A binder pays for every polar group it takes out of water, so on a surface that mixes greasy side chains with charged ones, it must cover the first kind while finding partners for the second. The target posing this problem is an N-acetyltransferase from Gammaproteobacteria, and the binder is a 94-residue minibinder.

Target sequence: MDYSPLAPLKTPLANKFYASEKARAKARNNELIWVAKFQHTIVACAKLSPVDNHWLLTGVHVCSAYRQQGIAQRLITLLCQEQPIIYTFALSHLAGFYQHLGFQHIKPQQLPCELAQRFNAYLKQGRKIIVMIKE

Starting binder: VSLYTLELRFGGEDVTLYLVENPDSGGLVFRFDFDDDDYFLARVFKDGDRFRLTDQDGNVFSMPASAILAAVPVDLEELPEEVTRAVLEFLRQQ

This is the structural model for those sequences.
């Protein structure tokens, strides 16, 4: 399993992966994107989305055939390694997974303004999410 | 219709692309070739001394002309089979 950052010009390959997996994520070329490859094929993707001056972990997806092998944990660890502060809006039932990776639950009131606005927009869509931070 | 292999330096990486120039459409189309992976379609416009690529998802990539390290004319027979199919499909749609 090969883990690497995805160069901005290769952003469309992340979107082909997400589309083939019927995931809702969409990558933009201003995001920091990491992929896991098996035999030159992308099997997992995760990214950091810029929100104002902050990084939001988004788009964590692993192909169903490769789940439960620690791939998401490895991707997130690699993606976060050079950033001092990372936020995520985790599904509430995944809190333990993110806590194992060093994320901590925080109140939405502790979010910077732009992130708070985005979090509230997702809540209005009915998502059951919590705010977590990795420092 | 003219075909080229382009070598670019972008985002700190060297990238090989395939360019199809079509004089009838007035536009340029890029295809990306990444590490034996599949391809994708982008449109290329010249914007002064810069080139802009717009992919199918609306991402815009702007680069100076100096980012193009080489442009080598190629024939369809010289391309990988997957790239050849993509070029022929693109030309069919014109």
């Amino acid at each position: 399993m090969d883990y690497s950052p995805l160069a901005p010009l290769k952003t469309p390959l992340a979107n082909k992966f997400y589309a083939s997996e019927k995931a809702r994520a969409k990558a933009r070329n201003n995001e920091l994107i990491w992929v896991a490859k098996f035999q030159h094929t992308i099997v997992a993707c995760a990214k950091l989305s810029p929100v104002d001056n902050h990084w939001l972990l988004t788009g964590v997806h692993v192909c169903s055939a490769y789940r439960q092998q620690g791939i998401a944990q490895r991707l997130i660890t690699l993606l976060c390694q050079e950033q001092p502060i990372i936020y995520t809006f985790a599904l509430s039932h995944l809190a333990g997974f993110y806590q194992h990776l060093g994320f901590q639950h925080i109140k939405p009131q502790q979010l910077p303004c732009e992130l708070a606005q985005r979090f509230n927009a997702y809540l209005k869509q009915g998502r059951k999410i919590i705010v977590m931070i990795k420092e | 219709v003219s075909l080229y292999t382009l070598e670019l330096r972008f985002g700190g990486e060297d990238v090989t692309l395939y360019l199809v120039e079509n004089p009838d459409s007035g536009g340029l189309v890029f295809r990306f070739d990444f590490d034996d992976d599949d391809y994708f379609l982008a449109r290329v416009f010249k914007d002064g001394d810069r080139f802009r690529l717009t992919d199918q998802d609306g991402n815009v990539f702007s680069m100076p002309a100096s980012a193009i390290l080489a442009a080598v004319p190629v024939d369809l027979e010289e391309l990988p089979e997957e790239v050849t199919r993509a070029v022929l499909e693109f030309l069919r749609q014109q």

All structures and outcomes here are computed predictions, not measurements, and real binding may differ. Every edit is made in the binder, and each mutant is compared with the parent sequence, the best design so far. The first parent is the starting binder, which has no reliably predicted position on the target.

With Y to L at position 39 and N to S at position 59, the predicted association seems to deteriorate. Both edits shrink side chains on strands, and the first removes an aromatic ring. Neither parent nor mutant docks convincingly, so contacts cannot explain the difference.

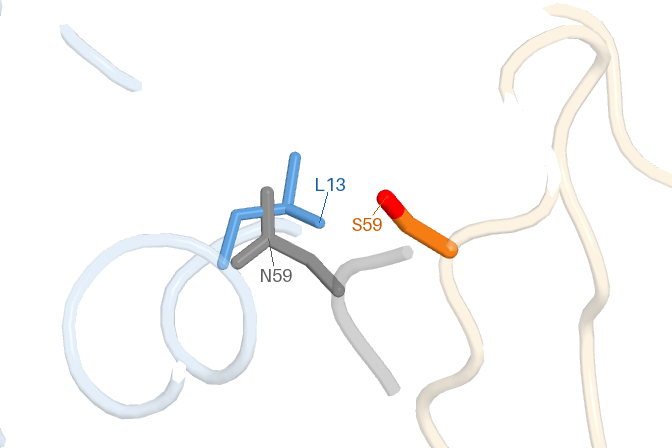
N to S at position 59 near target L13, with the old binder laid onto the new pose; in the close-ups, old side chains are gray, new ones orange and target residues blue. Only one of the repeated predictions is pictured each time, with dashes for its possible hydrogen bonds; the description keeps to bonds found in a majority of the models.

A mutant with F to Y at position 40 and G to A at position 58 has a looser predicted hold. These strand edits add only a hydroxyl and a methyl group. The binder still has no defined place on the target, leaving the cause unclear.

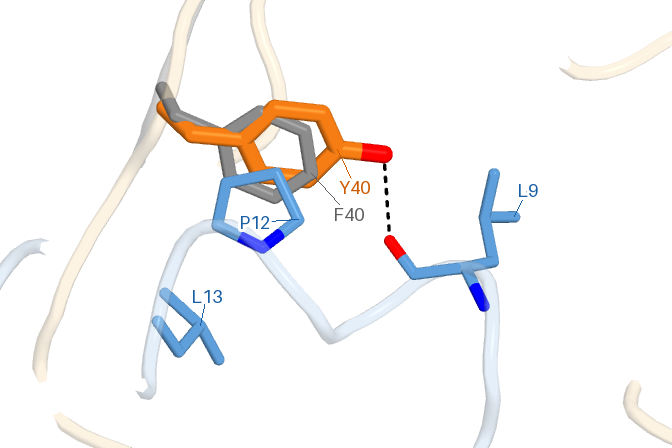
F to Y at position 40, with target L9, P12 and L13.

With F to Q at position 34, D to S at position 55 and D to P at position 57 in place, modelled binding is weaker than for the parent sequence. One strand loses a ring, another loses a charge, and a loop trades an acid for rigid proline. Again there are no dependable contacts to interpret.

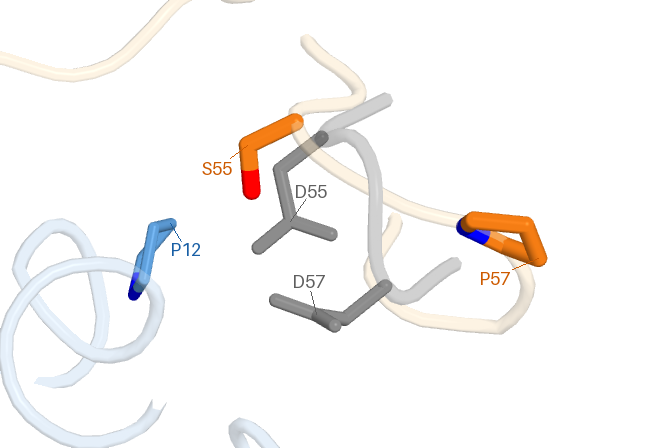
D to P at position 57 and D to S at position 55 near target P12, with the old binder laid onto the new pose.

With F to V at position 40 and F to W at position 61, the predicted association seems to improve. A defined interface appears. Binder V40, on strand 4, rests against target P12, while binder W61, on strand 6, lies against target P8, L9, P12 and N29. Proline and leucine offer hydrocarbon surfaces that suit a broad indole ring, and the smaller valine may let the sheet approach more closely. Neither edit is tested alone, and both pass into the new parent sequence.

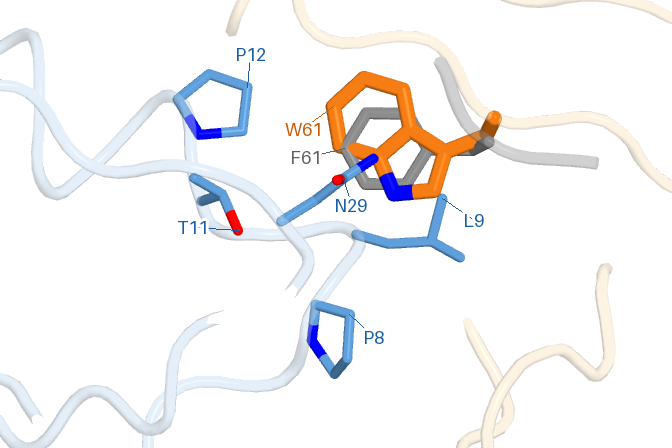
F to W at position 61, with target P8, L9, T11, P12 and N29.

Changing D to I at position 38 and N to Q at position 59 makes the expected hold much looser. In the parent, binder D38 forms a salt bridge with target K16. Binder N59 hydrogen-bonds to the backbone of target A27 and N29 and nestles against R28 and N29. The mutant no longer docks reliably. Isoleucine cannot pair with a lysine's charge, and glutamine's extra methylene may carry the amide past its partners.

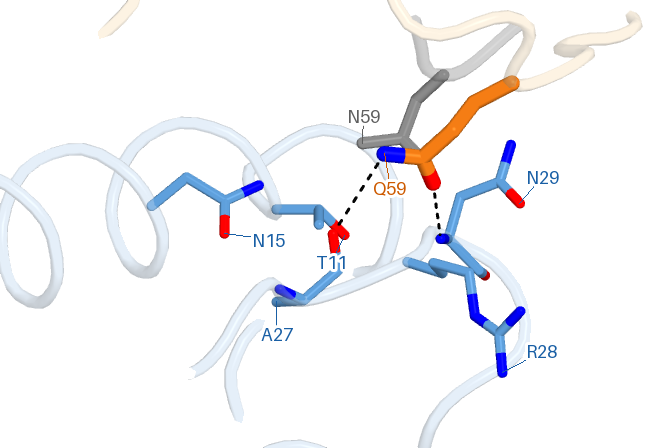
N to Q at position 59, with target N15, A27, R28 and N29.

With F to M at position 10 and E to R at position 13 in place, predicted binding is far weaker than for the parent sequence. Binder F10, on strand 1, had covered target L9, while binder E13, on strand 2, only grazed target A7. The defined pose disappears. Flexible methionine may cover leucine less well than a ring does, and arginine brings positive charge toward a lysine-rich surface.

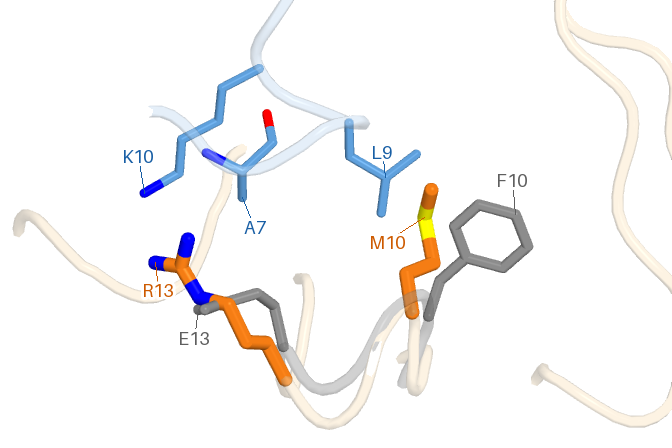
E to R at position 13 and F to M at position 10 near target A7, L9 and K10, with the mutant laid onto the parent's pose.

With E to P at position 13, D to E at position 35 and W to I at position 61, the modelled association seems to deteriorate sharply. The two acids had only brushed target A7 and H40, respectively, but the tryptophan spanned the patch around target L9 and P12. Losing that ring plausibly explains why the docking becomes uncertain, although proline could also disrupt strand 2.

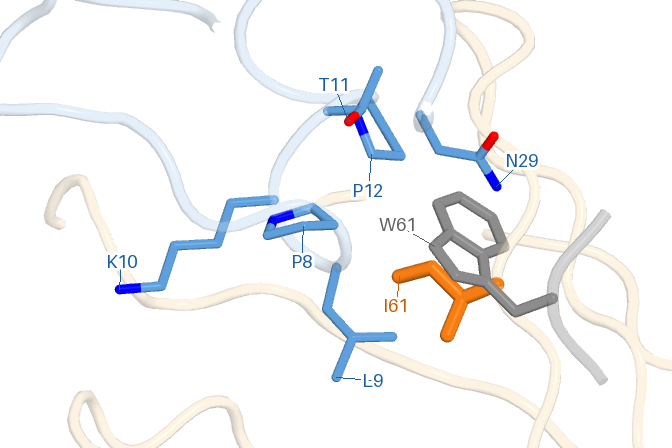
W to I at position 61 near target P8, L9, P12 and N29, with the mutant laid onto the parent's pose.

A mutant with V to M at position 15, D to T at position 36 and V to D at position 40 has a much looser predicted hold. In the parent, binder V15 meets target L9, binder V40 meets target P12, and binder D36 just reaches target H40. No reliable pose survives. Aspartate is a likely liability at position 40, since a proline ring offers nothing to compensate a buried charge.

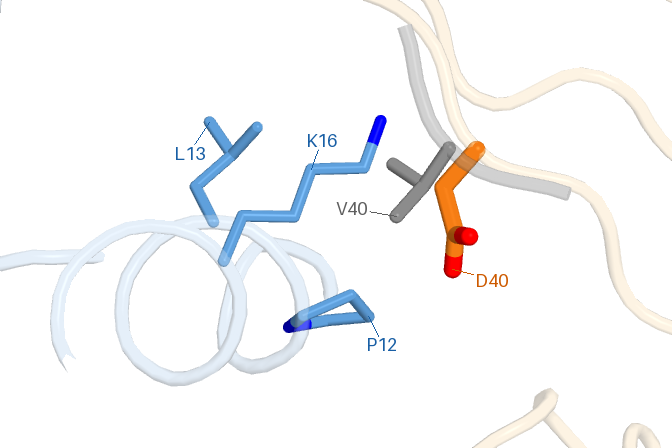
V to D at position 40, with target P12, L13 and K16.

With L to M at position 8, E to G at position 13 and R to N at position 31 in place, expected binding is far weaker than for the parent sequence. Binder L8 had no lasting contact, and the other two only skimmed target A7 and L9. Such marginal contacts do not explain why the mutant fails to settle. Glycine and asparagine both form strands poorly, so the sheet itself may suffer.

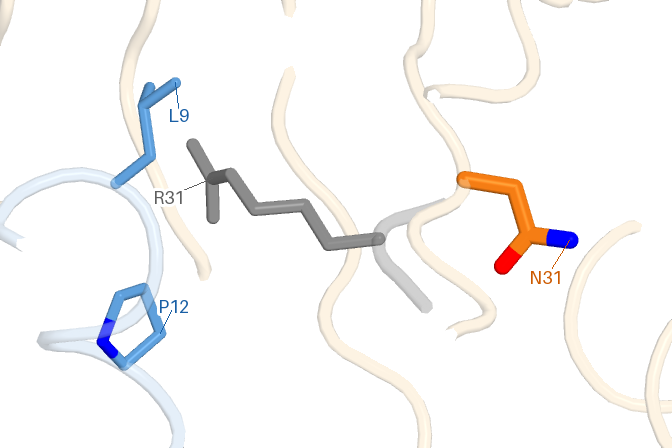
R to N at position 31 near target L9 and P12, with the mutant laid onto the parent's pose.

With F to W at position 10 and D to E at position 36, the predicted association seems to deteriorate. The parent's ring contact with target L9 and faint loop contact with target H40 give way to an uncertain pose. Both edits keep the chemistry but add size. Given the earlier methionine mutant, position 10 may prefer phenylalanine's shape, though neither replacement is isolated.

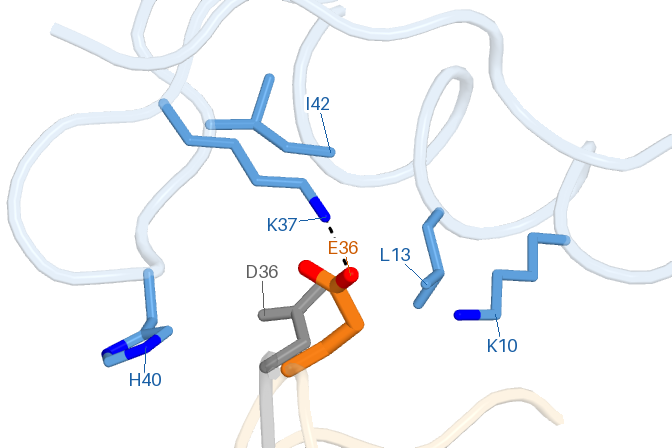
D to E at position 36, with target K10, K37 and H40.

Changing D to E at position 33 and V to D at position 40 loosens the modelled hold. Binder D33, on strand 3, had formed a salt bridge with target K10, and the mutant has no dependable docking. Glutamate preserves the charge, whereas aspartate again replaces the nonpolar partner of target P12, which adds to the suspicion about position 40.

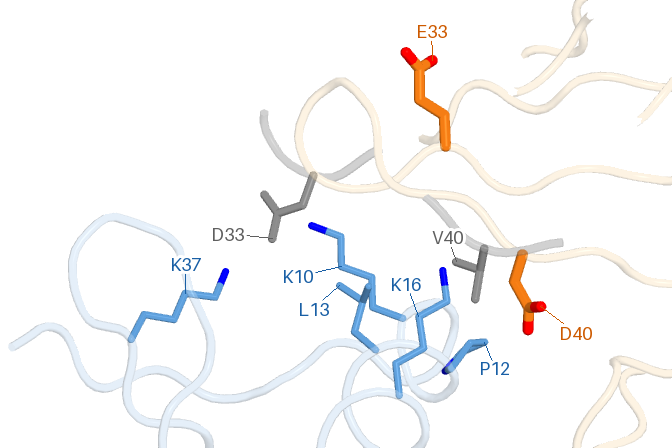
V to D at position 40 and D to E at position 33, with target K10, P12 and L13.

With E to N at position 13 and R to Y at position 31 in place, predicted binding is about the same as for the parent sequence. Slight touches become fuller contacts: binder N13 sits against target A7, and binder Y31 against target L9 and P12. Binder L8 also reaches target L9, and binder D35 and D36 close on target H40. The added packing brings no evident benefit, and the parent is retained.

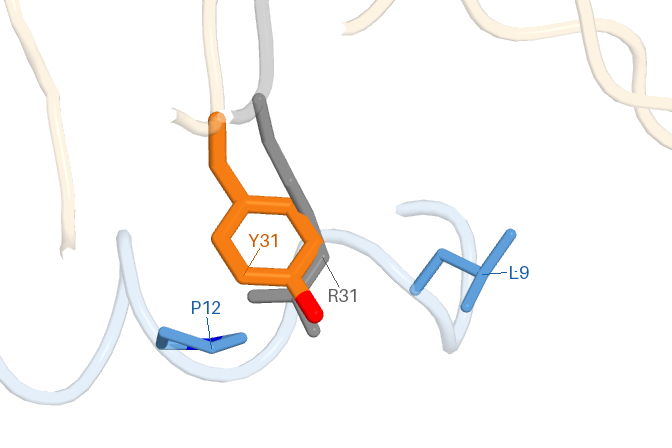
R to Y at position 31, with target L9 and P12.

With D to E at position 57 and N to Q at position 59, the expected association seems to deteriorate greatly. Binder D57, in a loop, had lain against target N15 and K26, with a salt bridge to K26 and a backbone hydrogen bond to R28. Each edit lengthens a side chain by one carbon, and the pose is lost. Both mutants carrying glutamine at position 59 fare badly, suggesting that bonding to the target's backbone needs asparagine's shorter reach.

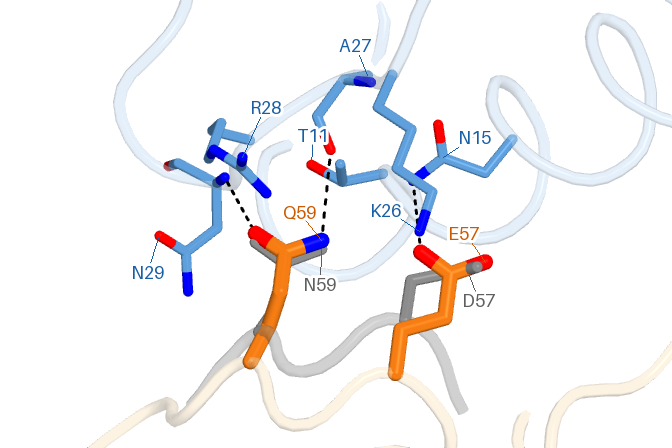
N to Q at position 59 and D to E at position 57, with target K26, A27, R28 and N29.

A mutant with R to H at position 31, D to E at position 33 and D to N at position 57 has a predicted hold neither tighter nor looser. Binder H31 and E33 make no persistent contact. Binder N57 gives up the salt bridge with target K26 but keeps the contact with N15 and the backbone bond to R28. Meanwhile binder E13 takes over the pairing with target K10. Individual salt bridges thus appear replaceable, and the parent stays.

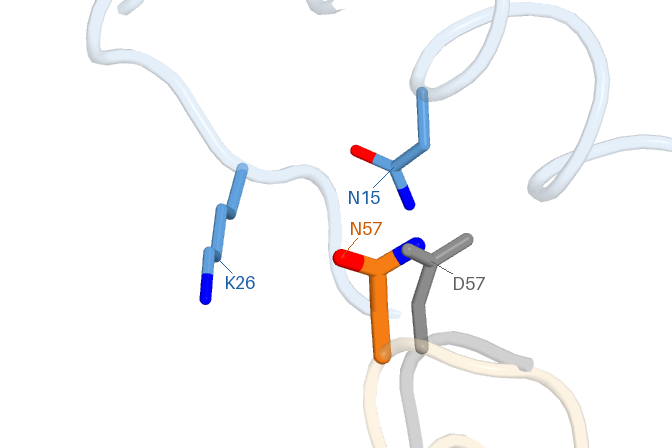
D to N at position 57, with target N15 and K26.

With G to E at position 11 and F to I at position 32 in place, modelled binding is stronger than for the parent sequence. Binder E11, in a loop, now grazes target P8 and L9, which glycine did not, while position 32 has no steady contact before or after. These contacts explain little, though extra negative charge may suit the nearby lysines. Both edits are carried forward.

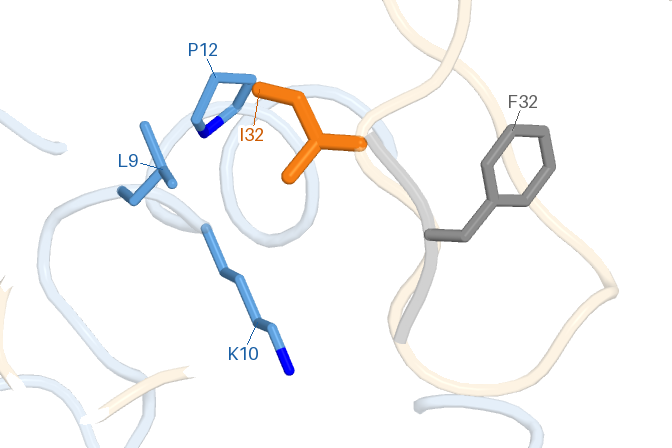
F to I at position 32, with target L9, K10 and P12.

With F to A at position 30, A to Q at position 67 and V to I at position 87, the predicted association seems to improve. None of these positions, on strand 3 and the two helices, holds a contact in either design. Elsewhere, binder E11 settles against target L9 and binder W61 leaves target P8. Repacking within the binder may adjust how its sheet meets the target. This mutant becomes the parent sequence.

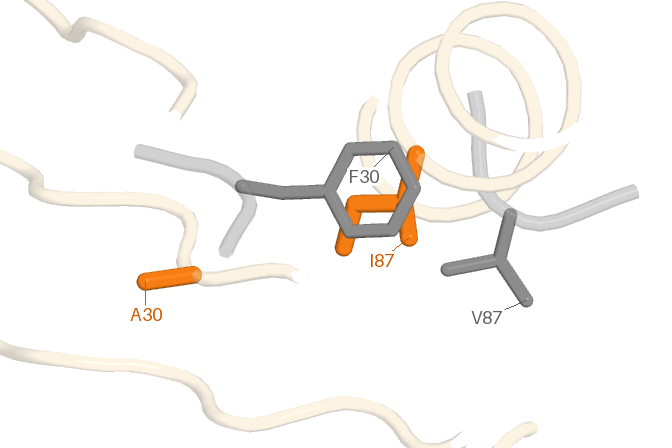
F to A at position 30 and V to I at position 87, with the old binder laid onto the new pose and no target residue close enough to draw.

Changing E to Y at position 11, F to Y at position 34 and Y to W at position 39 makes the expected hold much looser. Binder Y34 keeps phenylalanine's packing on target L9 and K10, adding L13 and a hydrogen bond to the L9 backbone. Binder W39 trades a slight touch on target L13 for a backbone bond to K16, and binder D35 and W61 gain target K10 and P8, respectively. However, binder Y11 only brushes target L9, and binder D38 loses the salt bridges it makes in this parent with target K10 and K37. The larger side chains may displace this acid, at a cost the new contacts do not repay.

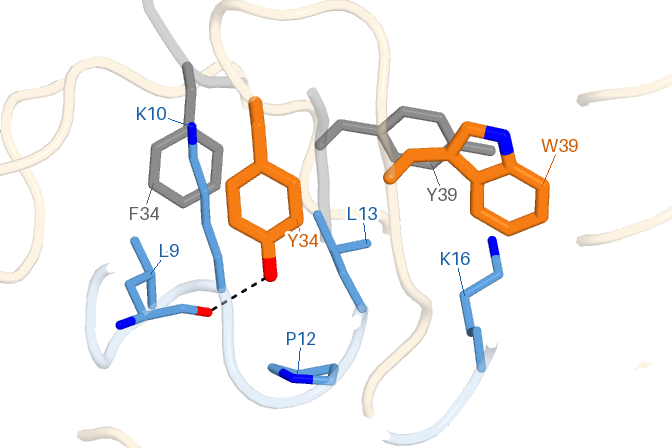
F to Y at position 34 and Y to W at position 39, with target L9, K10, L13 and K16.

With D to G at position 37, Y to S at position 39 and L to E at position 69 in place, predicted binding is stronger than for the parent sequence. Binder S39 skims target L13 just as tyrosine did, and the other two positions have no stable contact before or after. The contacts leave the gain unexplained, although less bulk on either side of binder D38 may help it sit well. All three edits are kept.

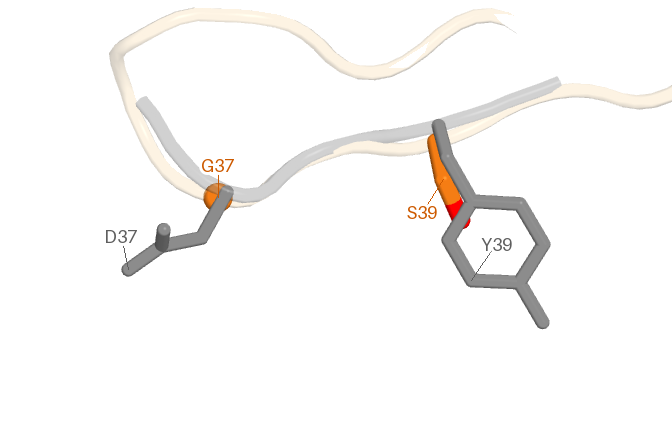
Y to S at position 39 and D to G at position 37, with no target residue close enough to draw.

This mutant is the best design overall, predicted to bind far better than the starting binder and with a confidently modelled interface.

Final binder: VSLYTLELRFEGEDVTLYLVENPDSGGLVARIDFDDGDSVLARVFKDGDRFRLTDQDGNVWSMPASQIEAAVPVDLEELPEEVTRAILEFLRQQ

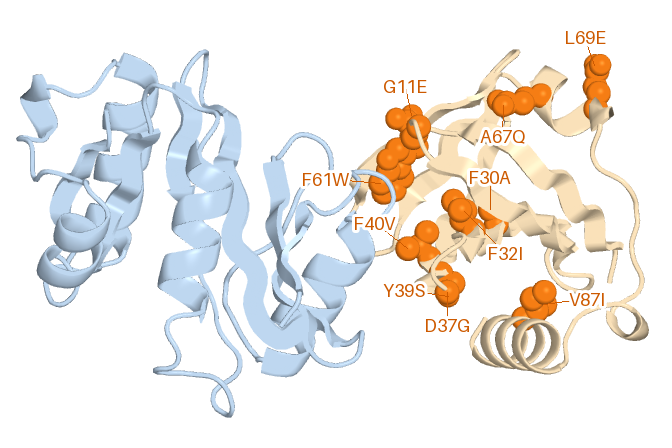
The whole final complex, with the target pale blue, the binder pale orange and side chains that differ from the start as orange spheres.

The predictions favor a sheet that covers target L9, P12 and L13 with nonpolar side chains. Binder F10, I32, F34 and W61 gather around L9, with E11 and E13 also against it. At P12 the preferred pairing is a large aromatic at binder position 61 and a small hydrophobic residue at position 40, with binder D55 alongside.

Around this patch, the predictions favor acids facing the target's lysines: binder D36 and D38 at K10, D38 also at K37, and D57 at K26, although neutral asparagine appears tolerated at position 57. The target loop from A27 to N29 calls for a short amide at binder position 59, flanked by backbone hydrogen bonds from positions 57 and 60.

The edits to avoid, each inferred from mutants with several changes, are a charge at position 40, a longer amide at 59, loss of the ring at 61 or the acid at 38, and added bulk at 11, 34 and 39 together. Extra contacts alone do not ensure stronger predicted binding, while edits away from the interface can improve it.